The target is a DUF5618 domain-containing protein from Bacteroidota: MENTVQEARRYLSNAREILSEKAKKNGIYYNDIKYVKLAGRAAYSGVLVALDGLLGKKDTRKSVEWYQEKLGKVDKKALTAFNSAYKILHLSMAYDGIELVSVSKDGLKQAEALINWVETRTAAA

The starting binder is a nanobody of 118 residues: QWQLVESGGGLVQAGGSLRLSCTASGFTISNRNMGWYRQTAGNEREWVAFITTHGFTYYADSVKGRFTISRDNAKNTVYLQMNSLKPEDTAVYYCATRKSGSYLDFSWGQGTPVTVSS

Predicted starting complex, target first:
Amino acid sequence: MENTVQEARRYLSNAREILSEKAKKNGIYYNDIKYVKLAGRAAYSGVLVALDGLLGKKDTRKSVEWYQEKLGKVDKKALTAFNSAYKILHLSMAYDGIELVSVSKDGLKQAEALINWVETRTAAA
Amino acid sequence: QWQLVESGGGLVQAGGSLRLSCTASGFTISNRNMGWYRQTAGNEREWVAFITTHGFTYYADSVKGRFTISRDNAKNTVYLQMNSLKPEDTAVYYCATRKSGSYLDFSWGQGTPVTVSS
């Protein structure tokens, strides 16, 4: 309520701030990939917070396969966006520290799209 | 003394294919993101393809569906398979990897020229 969508947007806002203020763009690259990694973690956490609010909580840690299965039953486009967010935010940014600005921006677009989708779906219920 | 050596460029007719190779020495590529770039005269180098440590690939819109980047960590080599080549793919192709958090610390090869004739 106060709410998982609002919290998710705060994570996304934090990720954007980390990229602009600390990773710092230089041409098509980020200068400091440590902060690309941190931004990816923040944005992906926001995606999961939003999805948890919609899909319900589990006492044990949820796997990527759990989110994929649940989303596949609900909305194929949301599943596709989640797979893109997982690939970009979690793997390419958080683990690999991808230096390309355009790829990280696409990841943030996927996160925002998912959070918006959750907000719309929650409002309709 | 990091070194990247590109090879496999040449002259090819439109619609043809080439496979570029980039072999690293002085460092291993296994835990590094690797990229292919290209440059035409009078222009800045343009990003073409990118492969992460985990093997995820990204492509510039102009080459999606036609080019494939891959890596062979055992051979310390990155490849660019270029299919359905067009005259606008004509350029000098470079591979590169980032040494640190700055783009100025990139290790670049000397490049391999590719010419696509109509």

The site combines two stretches of the target. One runs from Ile28 to Lys37, passing from a loop into a helix. The other begins with a helix carrying Lys87, Leu91, Ser92, Tyr95 and Asp96, continues through a loop from Gly97 to Leu100, and reaches Val103. The nanobody meets the first mostly with CDR3 and the second mostly with CDR2, with further contacts from CDR1 and the framework.

Residues are numbered sequentially along each chain, without an antibody scheme. All structures and outcomes here are computed predictions, not experimental measurements. Each mutant is made from, and compared with, the best design so far, called the reference.

What happens to binding in the F106Y mutant? It is predicted to go up by a large margin. In the binder's CDR3, Phe106 rests against the target's Tyr29. Tyrosine gives up that contact and hydrogen bonds to the target's Glu99. The binder's Asn33 stops bonding to that glutamate, but its Leu104 now touches it, and its Arg98 forms a salt bridge with it while bonding to the target's Gly97 backbone. The added hydroxyl seems to help organize a polar network around Glu99. This mutant becomes the reference.

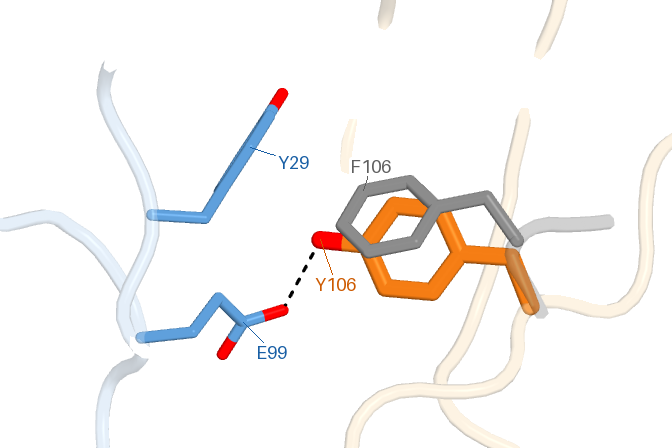
F106Y beside the target's Tyr29 and Glu99, with the old side chain in gray, the new one in orange and target residues in blue. The close-ups each come from a single predicted structure, whose polar contacts are dashed; only those that persist from model to model count as bonds in the text.

If we swap in H54F, does the binder hold onto the target any differently? Yes, it is expected to hold on better. His54, in CDR2, lies against the target's Leu91 and Tyr95 and hydrogen bonds to Asp96. Phenylalanine touches the same residues without that bond. The binder's Asn33 and Thr53 also settle against Asp96, although Asn33 loses its bond to that residue's backbone. A nonpolar ring plausibly suits the leucine and tyrosine surface better than histidine does. The replacement is carried forward.

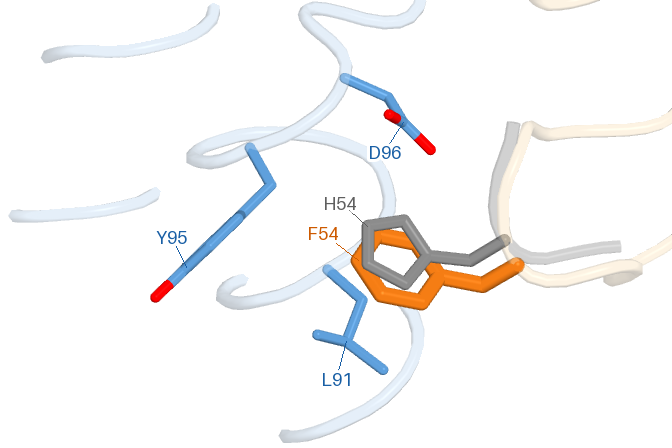
H54F with the target's Leu91, Tyr95 and Asp96.

Following T52Y, how does the binder compare with the reference? It is predicted to bind worse. The small Thr52 of CDR2 only grazes the target's Ser92, Asp96 and Ile98. Tyrosine presses against Asp96 and Ile98 and hydrogen bonds to Glu99, but the binder's Phe50 loses the target's Ile98, and its Tyr58 loses Lys87. The large ring may be making contacts at its neighbors' expense, and Thr52 stays.

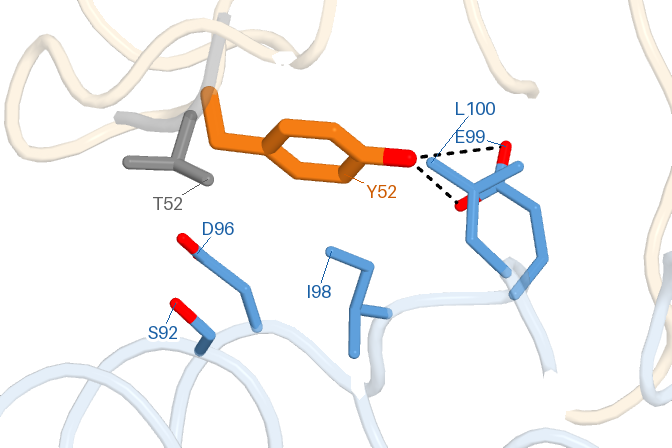
T52Y among the target's Ser92, Asp96, Ile98 and Glu99.

Does Y58D undermine what the reference already does well? Yes, predicted binding suffers badly. In CDR2, Tyr58 spans the target's Lys87, Ile98 and Val103 and hydrogen bonds to Ser92. The mutant cannot be placed reliably on the target, so its contacts are unknown. A short, charged aspartate is probably a poor substitute for a ring covering mostly nonpolar surface. The reference keeps Tyr58.

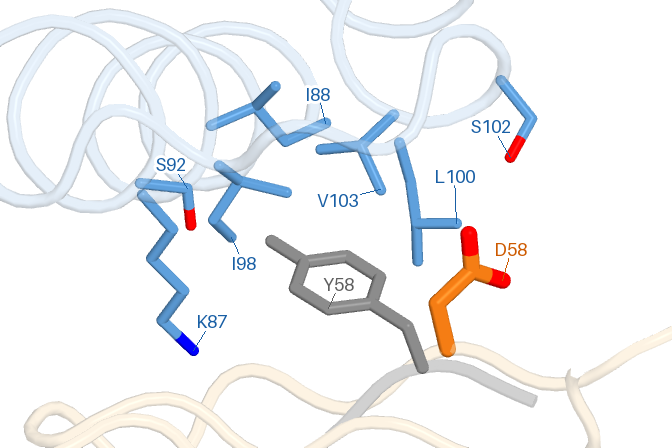
Y58D with target residues including Lys87, Ser92, Ile98 and Val103.

What does R32K do to binding? Predicted binding stays about where it was. Neither arginine nor lysine makes a lasting contact with the target from this CDR1 position. The replacement also preserves the positive charge, so there appears to be little for the target to sense. It is not carried forward.

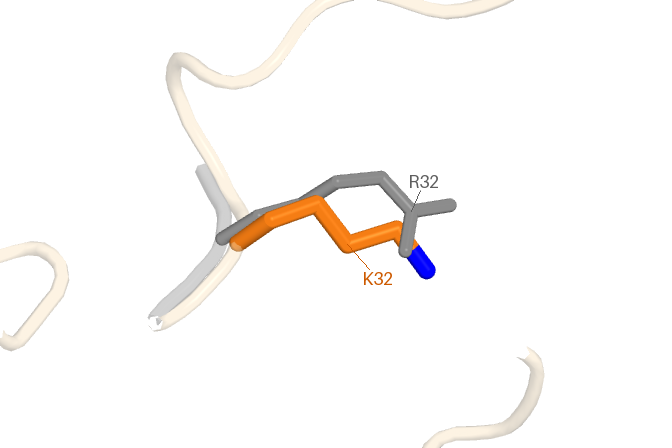
R32K on the binder, with no target residue near enough to be drawn.

With Y58T swapped in, does the binder's hold change? Yes, the modelled hold is far weaker. Threonine still touches the target's Val103, but it lacks tyrosine's contacts with Lys87 and Ile98 and its hydrogen bond to Ser92. The binder's Phe56 also shifts from the target's Lys87 and Leu91 to Ile88 and Val103. Since neutral threonine fares badly, as aspartate does, the missing ring and its reach probably matter beyond any effect of charge. Tyr58 again stays.

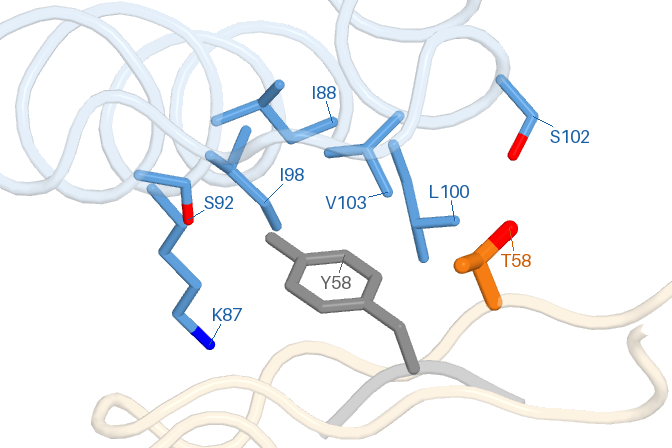
Y58T near the target's Lys87, Ile88, Ser92, Ile98 and Val103.

After N33I, how does the binder measure up to the reference? It is predicted to bind better. The binder's Asn33, in CDR1, sits against the target's Asp96 but no longer makes the hydrogen bonds it had in the starting design. Isoleucine keeps that contact and adds the target's Ile98. Trading an underused polar group for hydrophobic contact is a reasonable explanation for the gain. N33I joins F106Y and H54F in the reference.

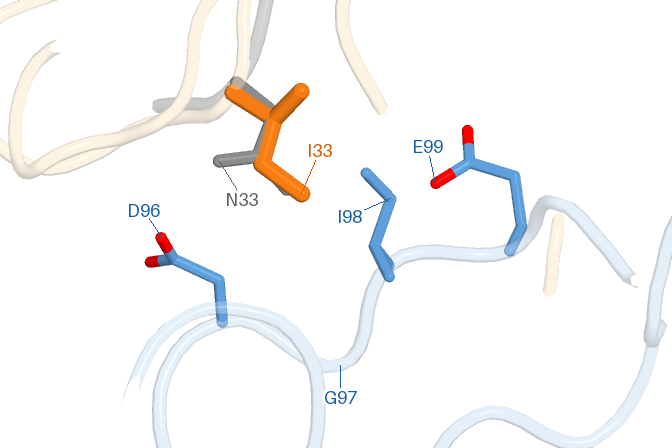
N33I alongside the target's Asp96, Gly97, Ile98 and Glu99.

Does I33E undercut the reference's binding? Yes, and the predicted loss is large. Glutamate still reaches the target's Ile98, but where isoleucine simply touches Asp96, it brings a negative charge close to that acidic side chain. The binder's Tyr58 also loses the target's Lys87. Repulsion between like charges is the likeliest cause, and the isoleucine is retained.

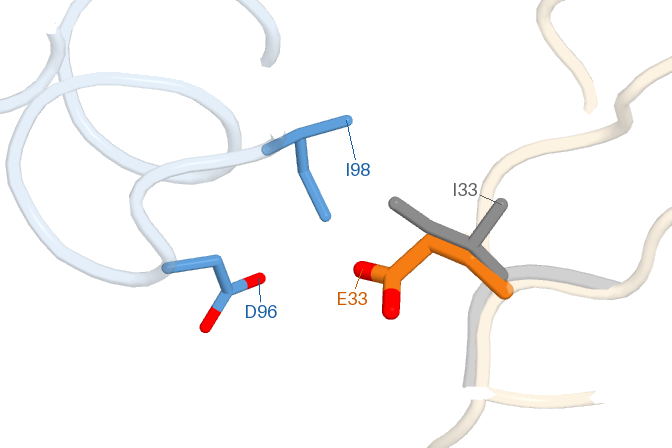
I33E with the target's Asp96 and Ile98, the old binder overlaid on the new pose.

What happens to binding in the I33Q mutant? It is expected to stay put. Glutamine gives up the target's Asp96, keeps Ile98 and hydrogen bonds to Glu99. Elsewhere, the binder's Arg98 loses its bond to the target's Gly97, while its Ser102 gains a backbone bond to Lys34. Glutamine is shaped much like glutamate, which supports charge as the problem with I33E. This position seems to accept polar or nonpolar side chains that are neutral and reach Ile98. The reference is unchanged.

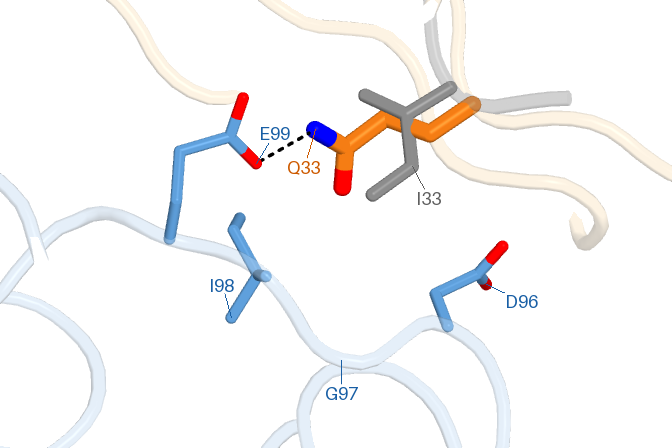
I33Q facing the target's Asp96, Gly97, Ile98 and Glu99.

If we introduce S102K, does the binder hold on any differently? Not really, as its predicted hold is about the same. Ser102, in CDR3, makes a backbone-to-backbone hydrogen bond with the target's Ile33. Lysine loses it and only brushes Asn31 and Asp32, while the binder's Tyr103 picks up the target's Lys24. Either the bond contributes little or the new contact offsets it. Serine remains.

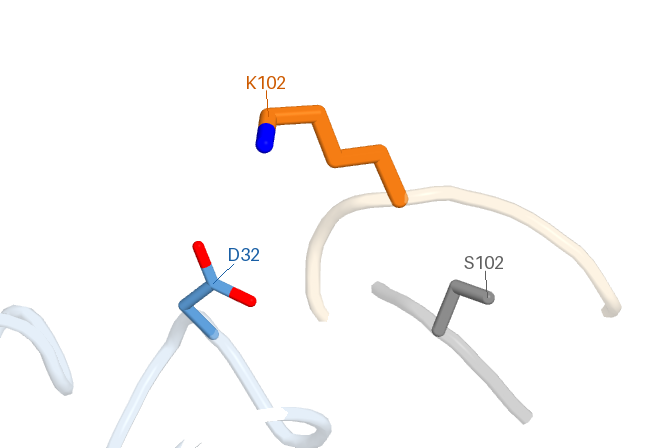
S102K near the target's Asp32, with the old binder superimposed on the new pose.

Following L104D, how does binding compare with the reference? It is computed to be worse. Leu104, in CDR3, nestles against the target's Tyr29, Asn31 and Glu99, and its backbone bonds to that of Asn31. Aspartate retains only a faint contact with Asn31, and the binder's Ser102 loses its backbone bond to the target's Ile33. Removing nonpolar bulk and adding an acid near Glu99 may both loosen this part of the loop. Leu104 is kept.

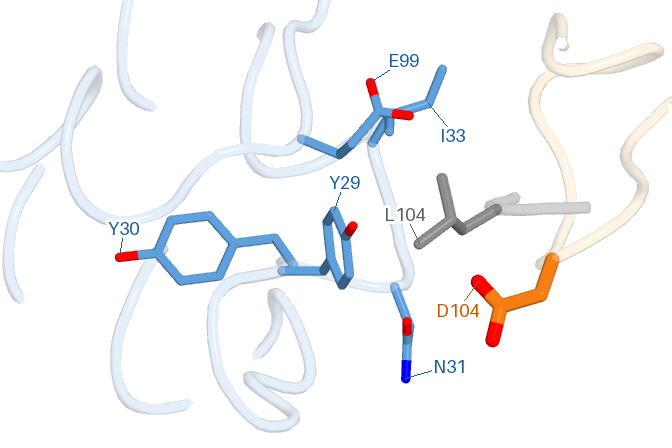
L104D with the target's Tyr29, Asn31, Ile33 and Glu99.

Does S102W undermine what the reference does well? No, it is predicted to keep pace. Tryptophan preserves serine's backbone bond to the target's Ile33 and also leans on Lys34. Such a bond needs no particular side chain, which may explain why so large a residue fits. The extra contact brings no clear benefit, and the replacement is left out.

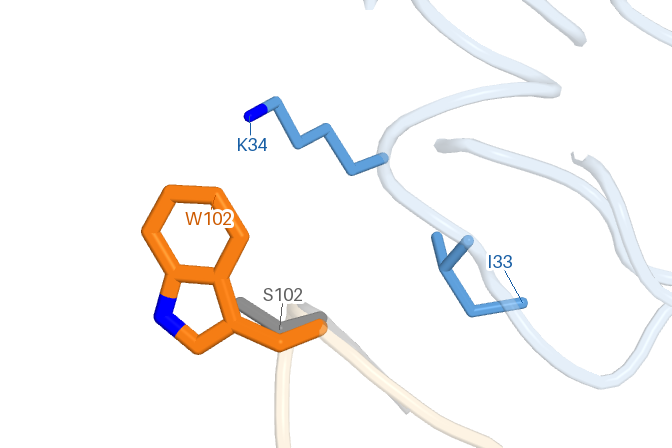
S102W next to the target's Ile33 and Lys34.

What becomes of binding with R98Q? In the prediction, it holds steady. Arg98, in CDR3, touches the target's Ile33, bonds to the backbones of Asp96 and Gly97, and forms the salt bridge with Glu99. Glutamine keeps the Ile33 contact and the Gly97 bond, and meets Glu99 with a hydrogen bond. A neutral donor apparently serves about as well as a positive charge here. The reference retains arginine.

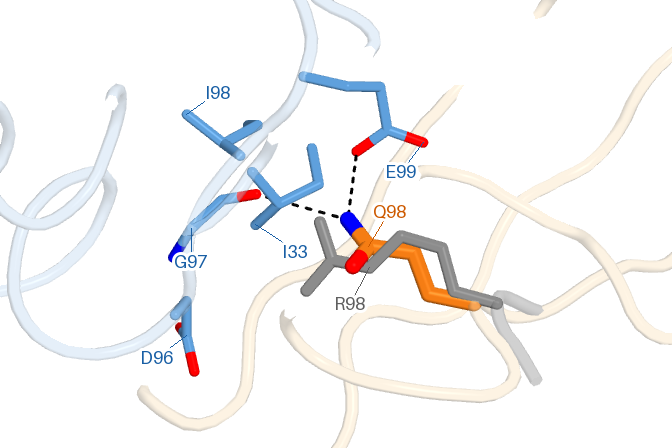
R98Q among the target's Ile33, Asp96, Gly97 and Glu99.

Does swapping in F50H alter the binder's hold? Not appreciably, according to the prediction. Phe50, in CDR2, lies along the target's Ile98, Glu99 and Leu100. Histidine covers the same residues and adds a hydrogen bond to Glu99. That bond may just repay the cost of burying a more polar ring. Phe50 stays in place.

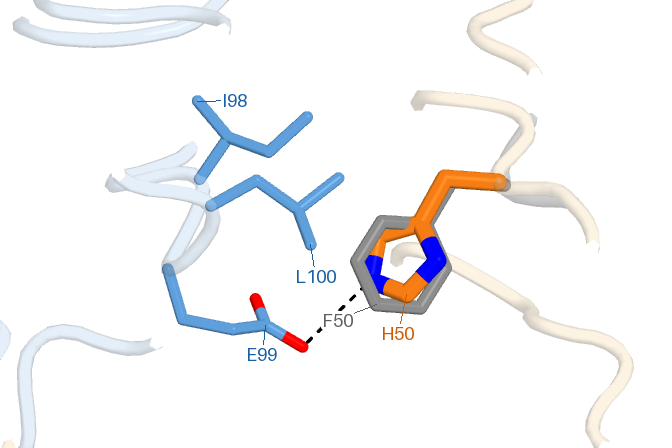
F50H beside the target's Ile98, Glu99 and Leu100.

With Y103S, how does the binder compare with the reference? It is predicted to bind comparably. Tyr103, in CDR3, touches the target's Asp32, whereas serine hydrogen bonds to Asn31 and the Tyr30 backbone and contacts Glu99. The binder's Leu104 gives up its Tyr29 contact and its backbone bond to Asn31, and the bond to the target's Ile33 passes from the binder's Ser102 to Gly101. The loop seems to slide into an alternative arrangement of similar value. The replacement is not adopted.

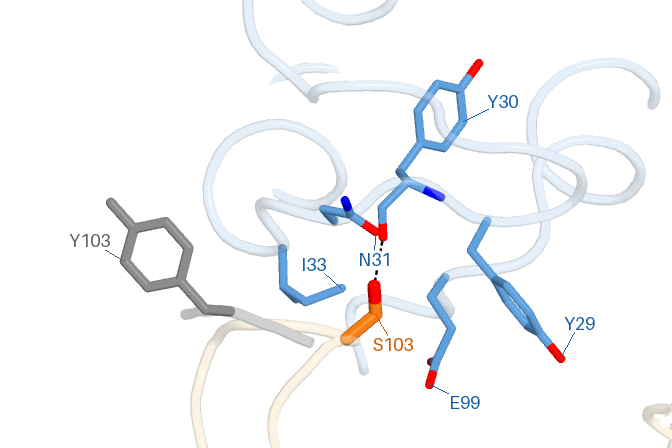
Y103S with the target's Tyr29, Tyr30, Asn31, Ile33 and Glu99, the old binder laid over the new pose.

Does S102N take anything away from the reference? No, modelled binding stays level. Asparagine maintains serine's backbone bond to the target's Ile33, extends the backbone pairing to Lys34 and hydrogen bonds to Lys37. The contacts do not explain why these additions bring no gain, though the result matches those for lysine and tryptophan. Ser102 remains.

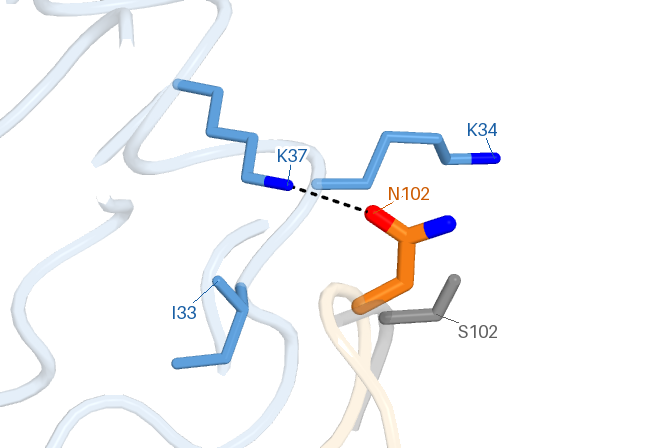
S102N alongside the target's Ile33, Lys34 and Lys37.

What happens to binding in the F56V mutant? It is predicted to stay much the same. Phe56, in CDR2, rests on the target's Lys87 and Leu91, while the smaller valine reaches only Lys87. The binder's Trp47 also loses the target's Ile28, and its Tyr58 loses Lys87. These contacts appear to be dispensable, but the replacement offers no advantage and is not kept.

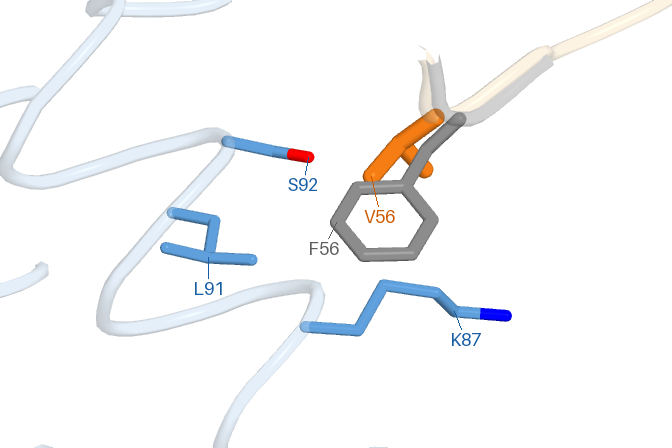
F56V with the target's Lys87, Leu91 and Ser92.

The best design of the series carries N33I+H54F+F106Y. It is predicted to bind far better than the starting nanobody, and its interface is modelled with confidence.

Its sequence is: QWQLVESGGGLVQAGGSLRLSCTASGFTISNRIMGWYRQTAGNEREWVAFITTFGFTYYADSVKGRFTISRDNAKNTVYLQMNSLKPEDTAVYYCATRKSGSYLDYSWGQGTPVTVSS

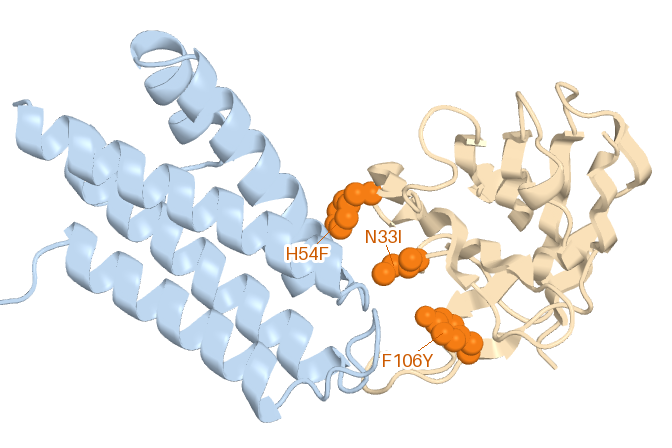
The whole final complex, with the target in pale blue, the binder in pale orange and the side chains of N33I+H54F+F106Y as orange spheres.

For this target, the predictions favor aromatic CDR2 side chains over the helix and the nonpolar surface beside it. The binder's Tyr58 covers the target's Lys87, Ile98 and Val103 while bonding to Ser92, and its Phe54 suits Leu91 and Tyr95. In CDR1, position 33 does best with a neutral side chain that reaches the target's Ile98, such as isoleucine or glutamine.

In CDR3, they favor hydrogen bond donors around the target's Glu99: tyrosine at binder position 106, and arginine or glutamine at 98. Leucine at 104 supplies nonpolar contact with the target's Tyr29. Binder positions 32, 50, 56, 102 and 103 tolerate the replacements tried, and extra hydrogen bonds there do not raise predicted binding.

The predictions argue against shortening the binder's Tyr58, putting a bulky ring at 52, or placing acids at 33 and 104, which face the target's own acidic Asp96 and Glu99.